A binder at this site has to satisfy a chemically mixed surface, where acidic side chains, amides and exposed loop backbone lie among nonpolar groups. Polar atoms that lose their water need hydrogen-bond partners, while nonpolar ones need a close fit. The target is a bacterial pyruvate/ketoisovalerate oxidoreductase catalytic domain-containing protein, and the binder is a nanobody.

Target sequence: METVNIILCGLGGQGILFMTRVLAQSALDKGFNVLGAETHGMAQRGGSVVSHLRIGDVQSSLVKTGSAHFLLALEENEAYRNLPLISHGAQLYVNANPQSFPRKEVKAFLDKREITTRSAPAGTIALDLGAPLCTNLALLGYFTAFNEGPMTQAELRKTIESISPDRFREINLKVFEAGLQKGLEETS

Starting nanobody: QVQLQESGGGLVQAGGSLRLSCAASGGSFYIDIMGWFRQAPGKEREFVAASLSEDGGTYYADSVRGRFTISRDNAKNTVYLEMNSLKPEDTAVYYCAARVVERRSGPGGRYQLFWGQGTQVTVSS

Predicted structure:
Amino acid sequence: METVNIILCGLGGQGILFMTRVLAQSALDKGFNVLGAETHGMAQRGGSVVSHLRIGDVQSSLVKTGSAHFLLALEENEAYRNLPLISHGAQLYVNANPQSFPRKEVKAFLDKREITTRSAPAGTIALDLGAPLCTNLALLGYFTAFNEGPMTQAELRKTIESISPDRFREINLKVFEAGLQKGLEETS
Amino acid sequence: QVQLQESGGGLVQAGGSLRLSCAASGGSFYIDIMGWFRQAPGKEREFVAASLSEDGGTYYADSVRGRFTISRDNAKNTVYLEMNSLKPEDTAVYYCAARVVERRSGPGGRYQLFWGQGTQVTVSS
């Protein structure tokens, strides 16, 4: 049975857990088995947060070193910190300025492992819509634009609509669509 | 393998309309996105519009939103771009693009992006 291993990382308060919940619930609704785990130095703010998400026929919730197929990072230094979890040929999606990410010394490591990196200013996208706390959804929209993951944009959109609190449903969907738009523009 | 054939370009006065079409051929394939990009002289190619196959979602660049409409006929593997209220700034070569998903057995996907030859759209004032 094929298993998809996803690492989501960032800092406390950036919404890693909600982002993980969206992916997990969408996978469950699609009929996949899902296991998840969180590891971090601090639970809420300022510290590193890492969420492990495994989709498919899974026995353990932690992603082993070198086995992650996807890394979604809301903060670029957290992307660097979690590189040891990444497999050869993995896909990285990072909230970062593409002009500055990745650093030259890290690029050689990524190229050697055939790791593809896609960067977008997800924080700026969310801020421009008046919702800086929704950076997680901008990155998620950006991720699904490339259709490389286990769920489509339609499946993720449906889950966001379903599990968002009523007050935030409209803005959550709007920021997700802005991230998706950004990724579609970059497929050229 | 995949070949894209654009048609419908030409010369039109500002405020006028044109309809572009693009047909994909060249074997058995699954196209998850069909869309349009354009390139004006001296500028980089830019996104215009896209149609997603799964949910019929349509996406537009801000500069064309409300004036252009993309539609898709999946049975014919053909995408259309209805361009209304054309402006001189819309003058460009318009390229059809198709994203073809490769068969895969593992996590993650692979795909290729195919381009048409382009069709000239010229909007005179």

All structures described here, and every gain, loss or lack of change, are computed rather than measured. Numbering runs sequentially along each chain and follows no antibody scheme. Each variant is made from the current lead, the best nanobody so far, and is compared with it.

## L52F and L113V

In the starting nanobody, Leu52 of CDR2 rests against target Gln153, and Leu113 of CDR3 against target Ser188. With phenylalanine and valine in their places, the variant scores above the start and becomes the current lead.

Phe52 keeps target Gln153 and also reaches Leu184, while Val113 stays against target Ser188. The larger ring probably adds useful nonpolar contact, though neither mutation is tested alone.

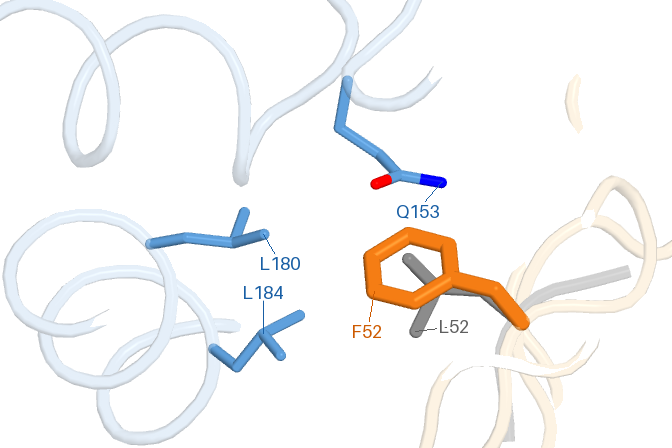
L52F is shown with the old side chain in gray, the new one in orange, and target Gln153, Leu180 and Leu184 in blue. These views use one predicted model apiece and draw its polar contacts as dashes; only those that persist from model to model count as bonds in the text.

## R104K and G106E

In CDR3, Arg104, which has no stable target partner, becomes lysine, and Gly106, which grazes target Met1 and Glu2, becomes glutamate. The variant ranks far lower, and no reliable binding arrangement is predicted. Repulsion between the new carboxylate and target Glu2 is one possibility, but the two mutations cannot be separated.

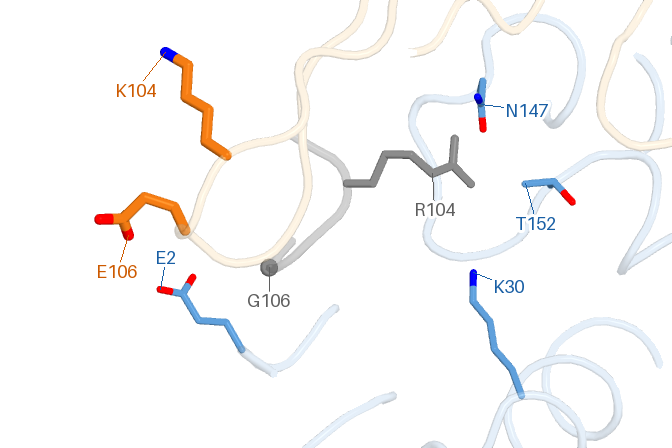
G106E and R104K are overlaid on the lead's pose near target Glu2, Lys30, Asn147 and Thr152.

## Y59W and R99Y

Tyr59 in CDR2 hydrogen-bonds to target Arg157 and Glu177 and lies against Glu177, Leu180 and Leu184. Arg99 in CDR3 hydrogen-bonds to the backbone of target Ala145 and touches Phe146. Changing them to tryptophan and tyrosine is expected to hurt greatly, and leaves the nanobody's placement uncertain. Losing both the hydroxyl and the guanidinium group may undo two polar attachments at once.

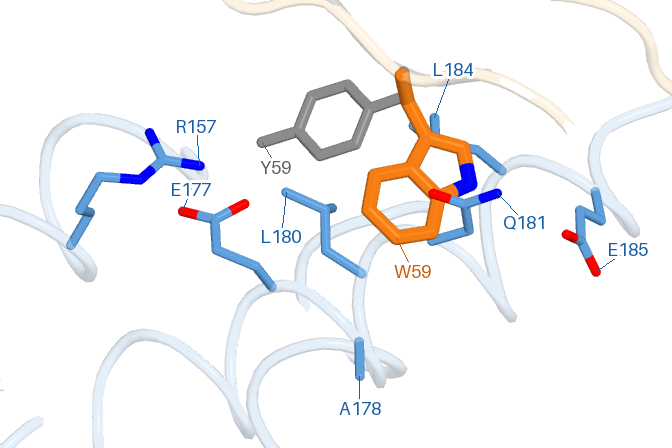
Y59W is overlaid on the lead's pose beside target Arg157, Glu177, Leu180 and Leu184.

## Y59I and G109Y

Isoleucine replaces Tyr59, the partner of target Arg157 and Glu177, while tyrosine replaces CDR3 Gly109, whose backbone hydrogen-bonds to that of target Glu148. This pair scores far below the current lead and yields no dependable complex. Isoleucine cannot make the hydroxyl's bonds, and a ring at 109 might disturb the backbone pairing, so either could be responsible.

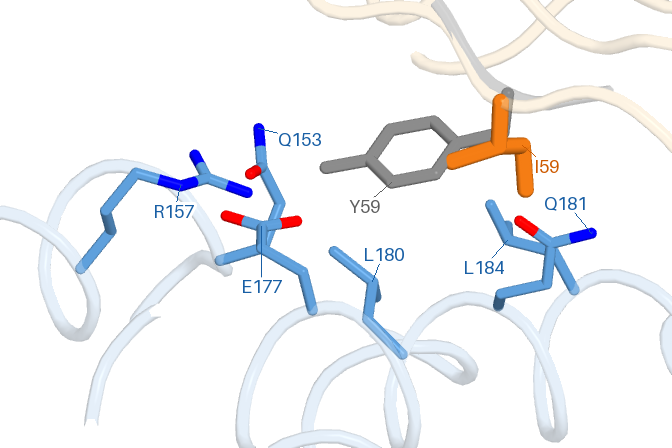
Y59I is placed on the lead's pose among target Arg157, Glu177, Leu180 and Leu184.

## G106S

Gly106, in glancing contact with target Met1 and Glu2, becomes serine. The modelled interface deteriorates. Ser106 only brushes target Glu2 and Phe32, although binder Pro107 gains contact with target Ile55. These contacts do not explain the decline; the loop may need glycine's conformational freedom.

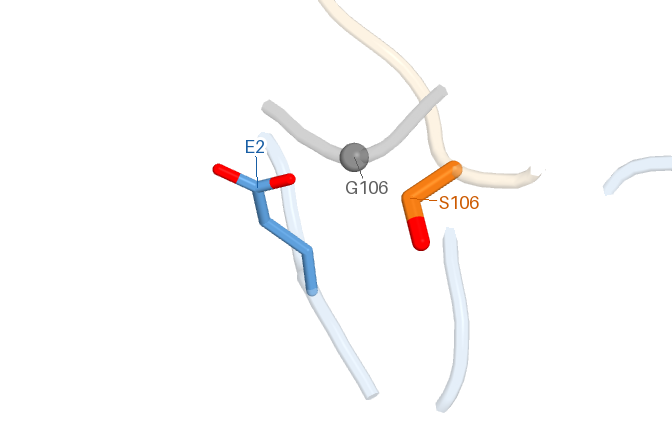
G106S appears beside target Glu2, with the earlier binder laid onto the variant's pose.

## R99T

Threonine replaces Arg99, which reaches the backbone of target Ala145 and lies against Phe146. The variant ranks far lower, with no trustworthy placement on the target. This single mutation shows that position 99 matters in its own right. Threonine is probably too short to deliver a hydrogen bond to the carbonyl that arginine reaches.

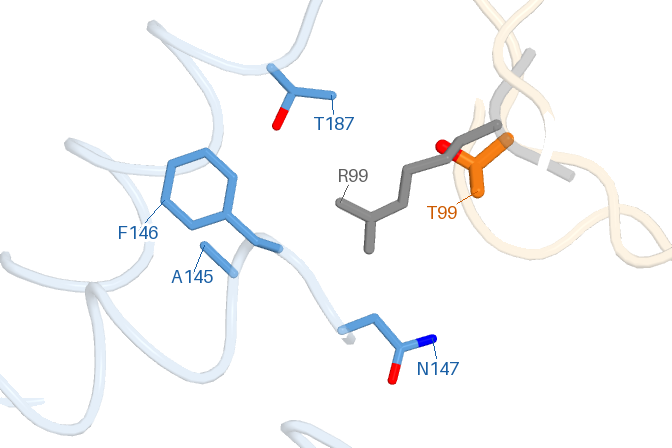
R99T is overlaid on the lead's pose near target Ala145, Phe146, Asn147 and Thr187.

## G108I

Gly108 in CDR3 skims target Phe70, Glu148 and Gly149. With isoleucine here, the modelled interface improves greatly. The variant becomes the current lead, carrying G108I along with L52F and L113V.

Ile108 nestles against target His69, Phe70 and Gln91. Binder Arg104 also gains hydrogen bonds to the backbone of target Glu148 and Gly149, while binder Tyr111 loses contact with Glu148. The branched hydrocarbon likely fills space that glycine leaves empty, and may settle the surrounding loop.

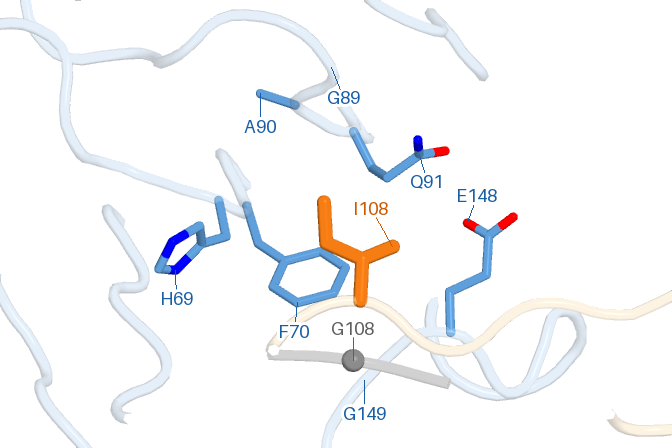
G108I is shown with target His69, Phe70, Gln91, Glu148 and Gly149.

## D55T and R99Y

Asp55 in CDR2 forms a salt bridge with target Arg157, hydrogen-bonds to Gln153 and touches Ala154. It becomes threonine, while Arg99, still bonded to target Ala145, becomes tyrosine. The result scores far below the current lead, and its position on the target is unresolved. Given R99T, losing the arginine may be enough, though neutral threonine also gives up the salt bridge.

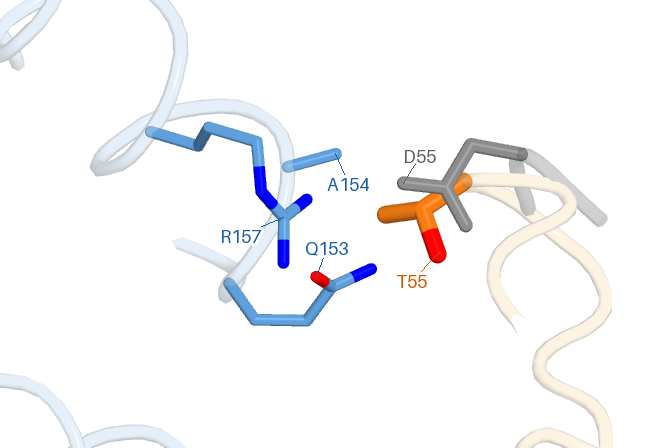
D55T is placed on the lead's pose beside target Gln153, Ala154 and Arg157.

## G109Y and V113I

Gly109, paired through its backbone with target Glu148, becomes tyrosine, and Val113, against target Ser188, becomes isoleucine. Together they are expected to hurt severely, and no convincing complex emerges. Since position 113 has already held both leucine and valine, the tyrosine is the likelier cause, although it is not isolated.

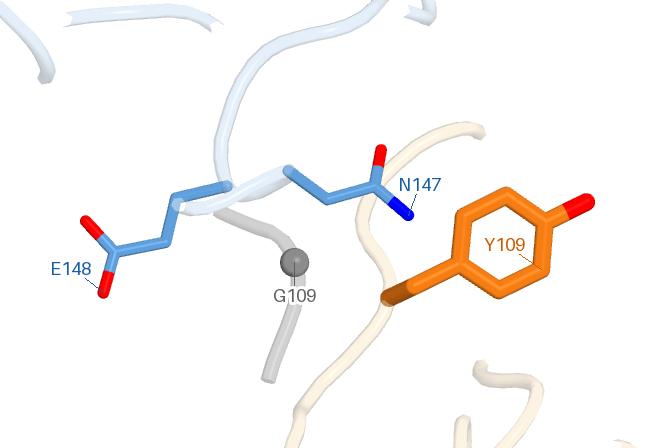
G109Y is overlaid on the lead's pose next to target Asn147 and Glu148.

## P107F

Phenylalanine replaces CDR3 Pro107, which sits against target Val4 and His69. The variant ranks lower.

Phe107 spreads over target Met1 through Val4, Phe32, Gly56 and Pro150, and binder Arg110 gains a hydrogen bond to the backbone of target Gly89. However, binder Arg104 loses its bond to target Glu148, and binder Ile108 leaves target Gln91. The ring seems to win its broader contact at the expense of its neighbors' fit.

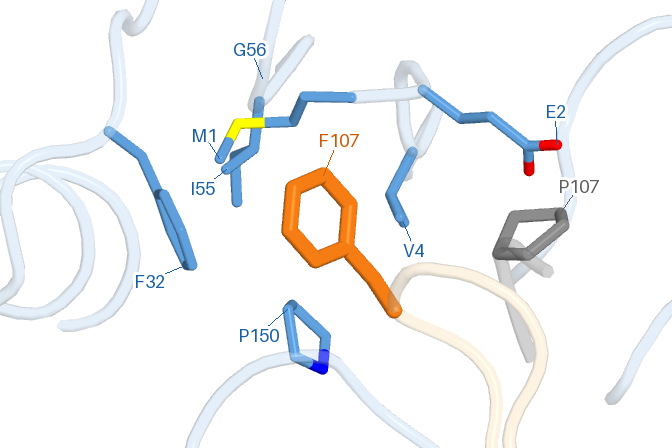
P107F is shown among target Met1, Glu2, Val4, Phe32, Gly56 and Pro150.

## Y111P

Tyr111 in CDR3, which leans on target Phe146, becomes proline. The variant scores about level with the current lead and is not carried forward.

Pro111 touches target Glu148, and binder Val101 and Arg103 engage target Asn147 through packing and hydrogen bonds, respectively. Meanwhile binder Arg104 loses its bonds to the target backbone, and binder Pro107 leaves target His69. The gains and losses appear to cancel.

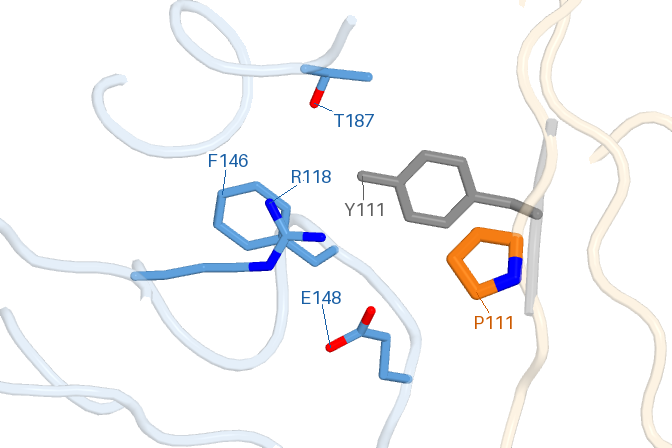
Y111P appears with target Arg118, Phe146, Glu148 and Thr187.

## R99F and I108M

Phenylalanine replaces Arg99, the donor to target Ala145, and methionine replaces Ile108 against target His69, Phe70 and Gln91. This variant ranks far lower and cannot be placed with confidence. Phenylalanine's side chain donates no hydrogen bond, which may suffice to explain the drop; methionine's own effect is unknown.

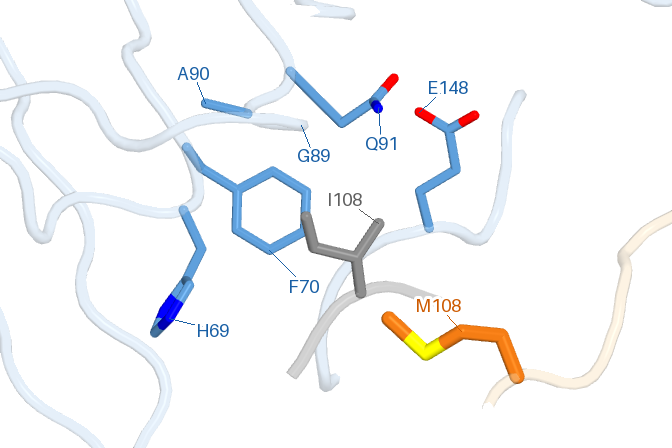
I108M is overlaid on the lead's pose by target His69, Phe70 and Gln91.

## F52W and R99N

Phe52, which in the current lead contacts target Gln153, Leu180 and Leu184, becomes tryptophan. Arg99, bonded to target Ala145, becomes asparagine. The pair scores far below the lead, without a credible binding geometry. Asparagine can donate hydrogen bonds but probably lacks the reach, and tryptophan's bulk cannot be judged separately.

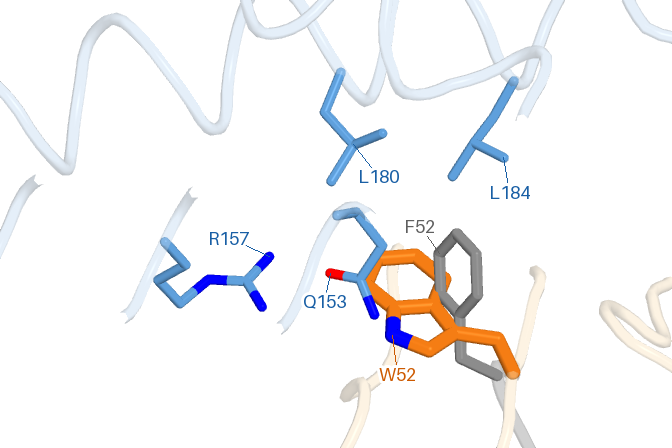
F52W is placed on the lead's pose among target Gln153, Arg157, Leu180 and Leu184.

## D32E and Y111D

Asp32 in CDR1, hydrogen-bonded to target Asn147, lengthens to glutamate, and Tyr111, against target Phe146, becomes aspartate. The combination is expected to hurt badly, and the predicted arrangement is unreliable. Proline is tolerated at 111, so ring loss alone is an unlikely explanation. A new negative charge near target Glu148, or poorer geometry at binder position 32, could be the cause.

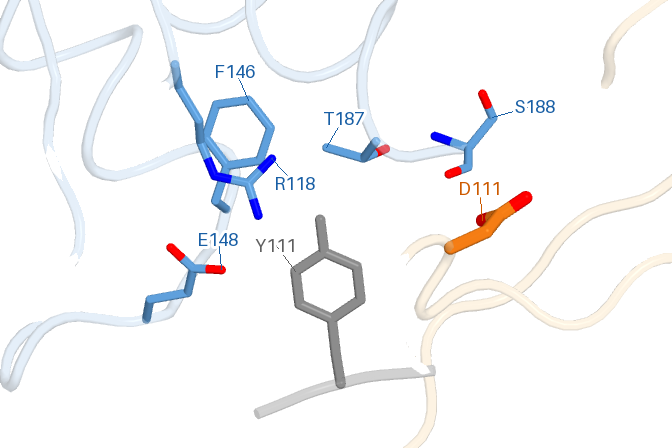
Y111D is overlaid on the lead's pose near target Arg118, Phe146 and Glu148.

## E54Y and G109R

Glu54 in CDR2 hydrogen-bonds to target Thr152 and touches Ala154, close to the like charge of Glu155. It becomes tyrosine, while Gly109, the backbone partner of target Glu148, becomes arginine. The modelled interface deteriorates.

Tyr54 contacts target Thr152 and hydrogen-bonds to Gln153. Arg109 keeps the backbone pairing and adds bonds to target Asn147 and Gly149, but approaches the positive Lys30. Despite further gains elsewhere, binder Asp55 loses its salt bridge and binder Arg104 its bonds to the target backbone. Those losses and the new repulsion may outweigh the additions.

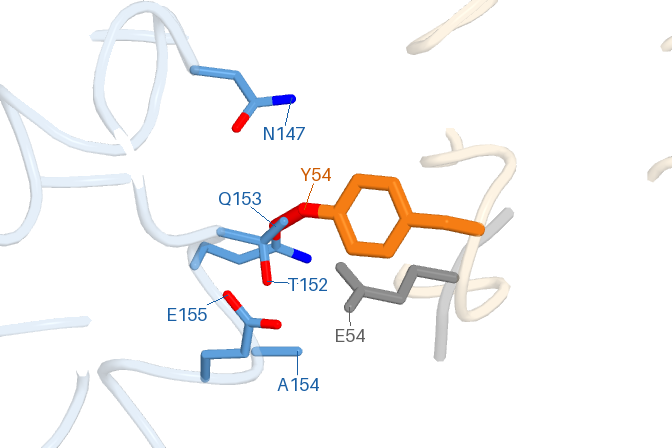
E54Y is shown beside target Thr152, Gln153, Ala154 and Glu155.

## P107S

Serine takes the place of Pro107 against target Val4 and His69. The variant scores below the current lead. Ser107 makes only faint contacts, binder Arg104 loses its bonds to the target backbone, and binder Ile108 leaves target Gln91, although binder Val101 and Arg103 pick up target Asn147. As phenylalanine also unsettles these neighbors, proline's rigid ring probably helps shape the loop.

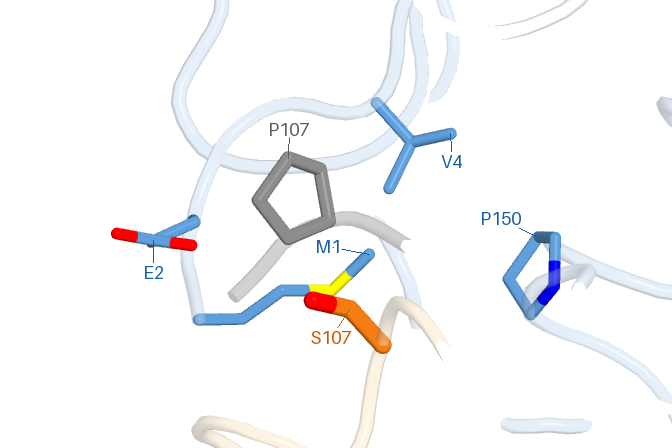
P107S appears near target Met1, Glu2, Val4 and Pro150, with the earlier binder laid onto the variant's pose.

## V101K

Val101 in CDR3, only just in reach of target Asn147, becomes lysine. The mutation is expected to hurt. Lys101 lies against Asn147 and hydrogen-bonds to its backbone, but binder Arg104 loses its bond to target Glu148. The two positive side chains may compete for the same short stretch of target loop.

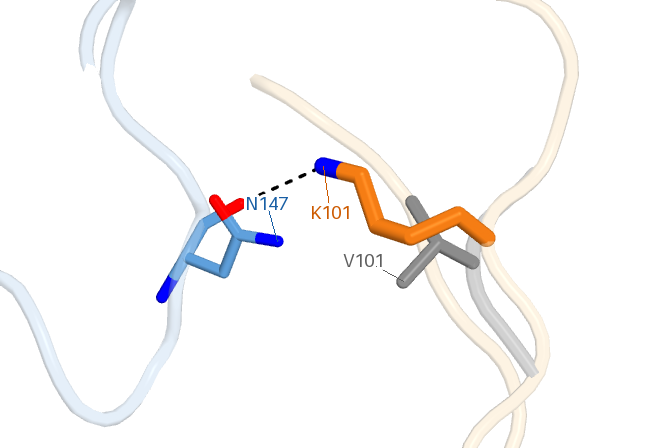
V101K is shown next to target Asn147.

## Y59L

Leucine replaces Tyr59, which bonds to target Arg157 and Glu177 and covers Leu180 and Leu184. The variant ranks lower.

Leu59 touches target Leu180 and Gln181 but makes neither hydrogen bond. Binder Asp55 loses its salt bridge to target Arg157, and the backbone of binder Tyr60 loses its bond to target Gln181. New packing appears elsewhere, yet apparently cannot replace the polar network that tyrosine supports.

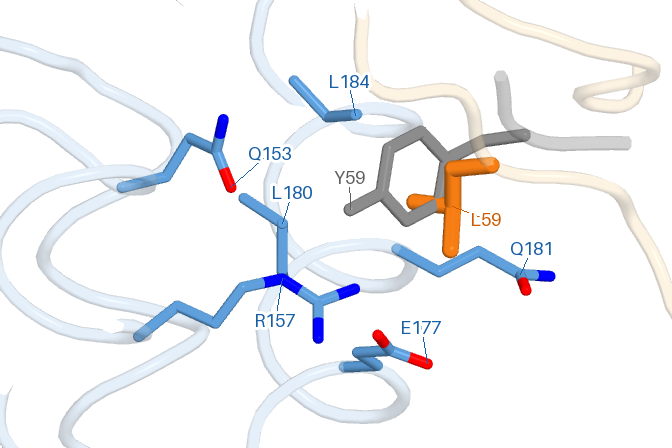
Y59L is shown among target Arg157, Glu177, Leu180, Gln181 and Leu184.

## What this target wants from a binder

The best design overall carries L52F, L113V and G108I. It ranks far higher than the start, and its interface is predicted with confidence.

Final nanobody: QVQLQESGGGLVQAGGSLRLSCAASGGSFYIDIMGWFRQAPGKEREFVAASFSEDGGTYYADSVRGRFTISRDNAKNTVYLEMNSLKPEDTAVYYCAARVVERRSGPIGRYQVFWGQGTQVTVSS

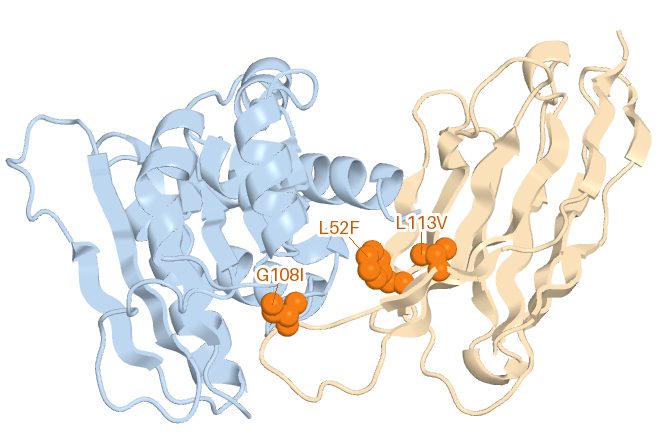
The whole final complex shows the target in pale blue and the binder in pale orange, with side chains that differ from the start as orange spheres.

Against the target's helices, the predictions favor a CDR2 that combines aromatic packing with polar bonds. Binder Tyr59 covers target Leu180 and Leu184 while bonding to Arg157 and Glu177, and binder Asp55 supplies a negative partner for the same arginine. Binder Phe52 adds nonpolar contact, although its benefit is seen only together with Val113.

In CDR3, the predictions favor a branched hydrophobic side chain, isoleucine, at 108 against target His69, Phe70 and Gln91. They also favor long hydrogen-bond donors for exposed target backbone, with Arg99 reaching Ala145 and Arg104 reaching Glu148 and Gly149. Binder Gly106 and Pro107 seem to maintain the loop's shape, and Gly109 may do likewise, though it is changed only in pairs. Position 111 accepts either tyrosine or proline.

The predictions argue against replacing binder Arg99, trading Tyr59 for an aliphatic residue, or adding bulk or charge that displaces existing bonds. On this surface, a new contact is expected to help most when the surrounding hydrogen bonds stay in place.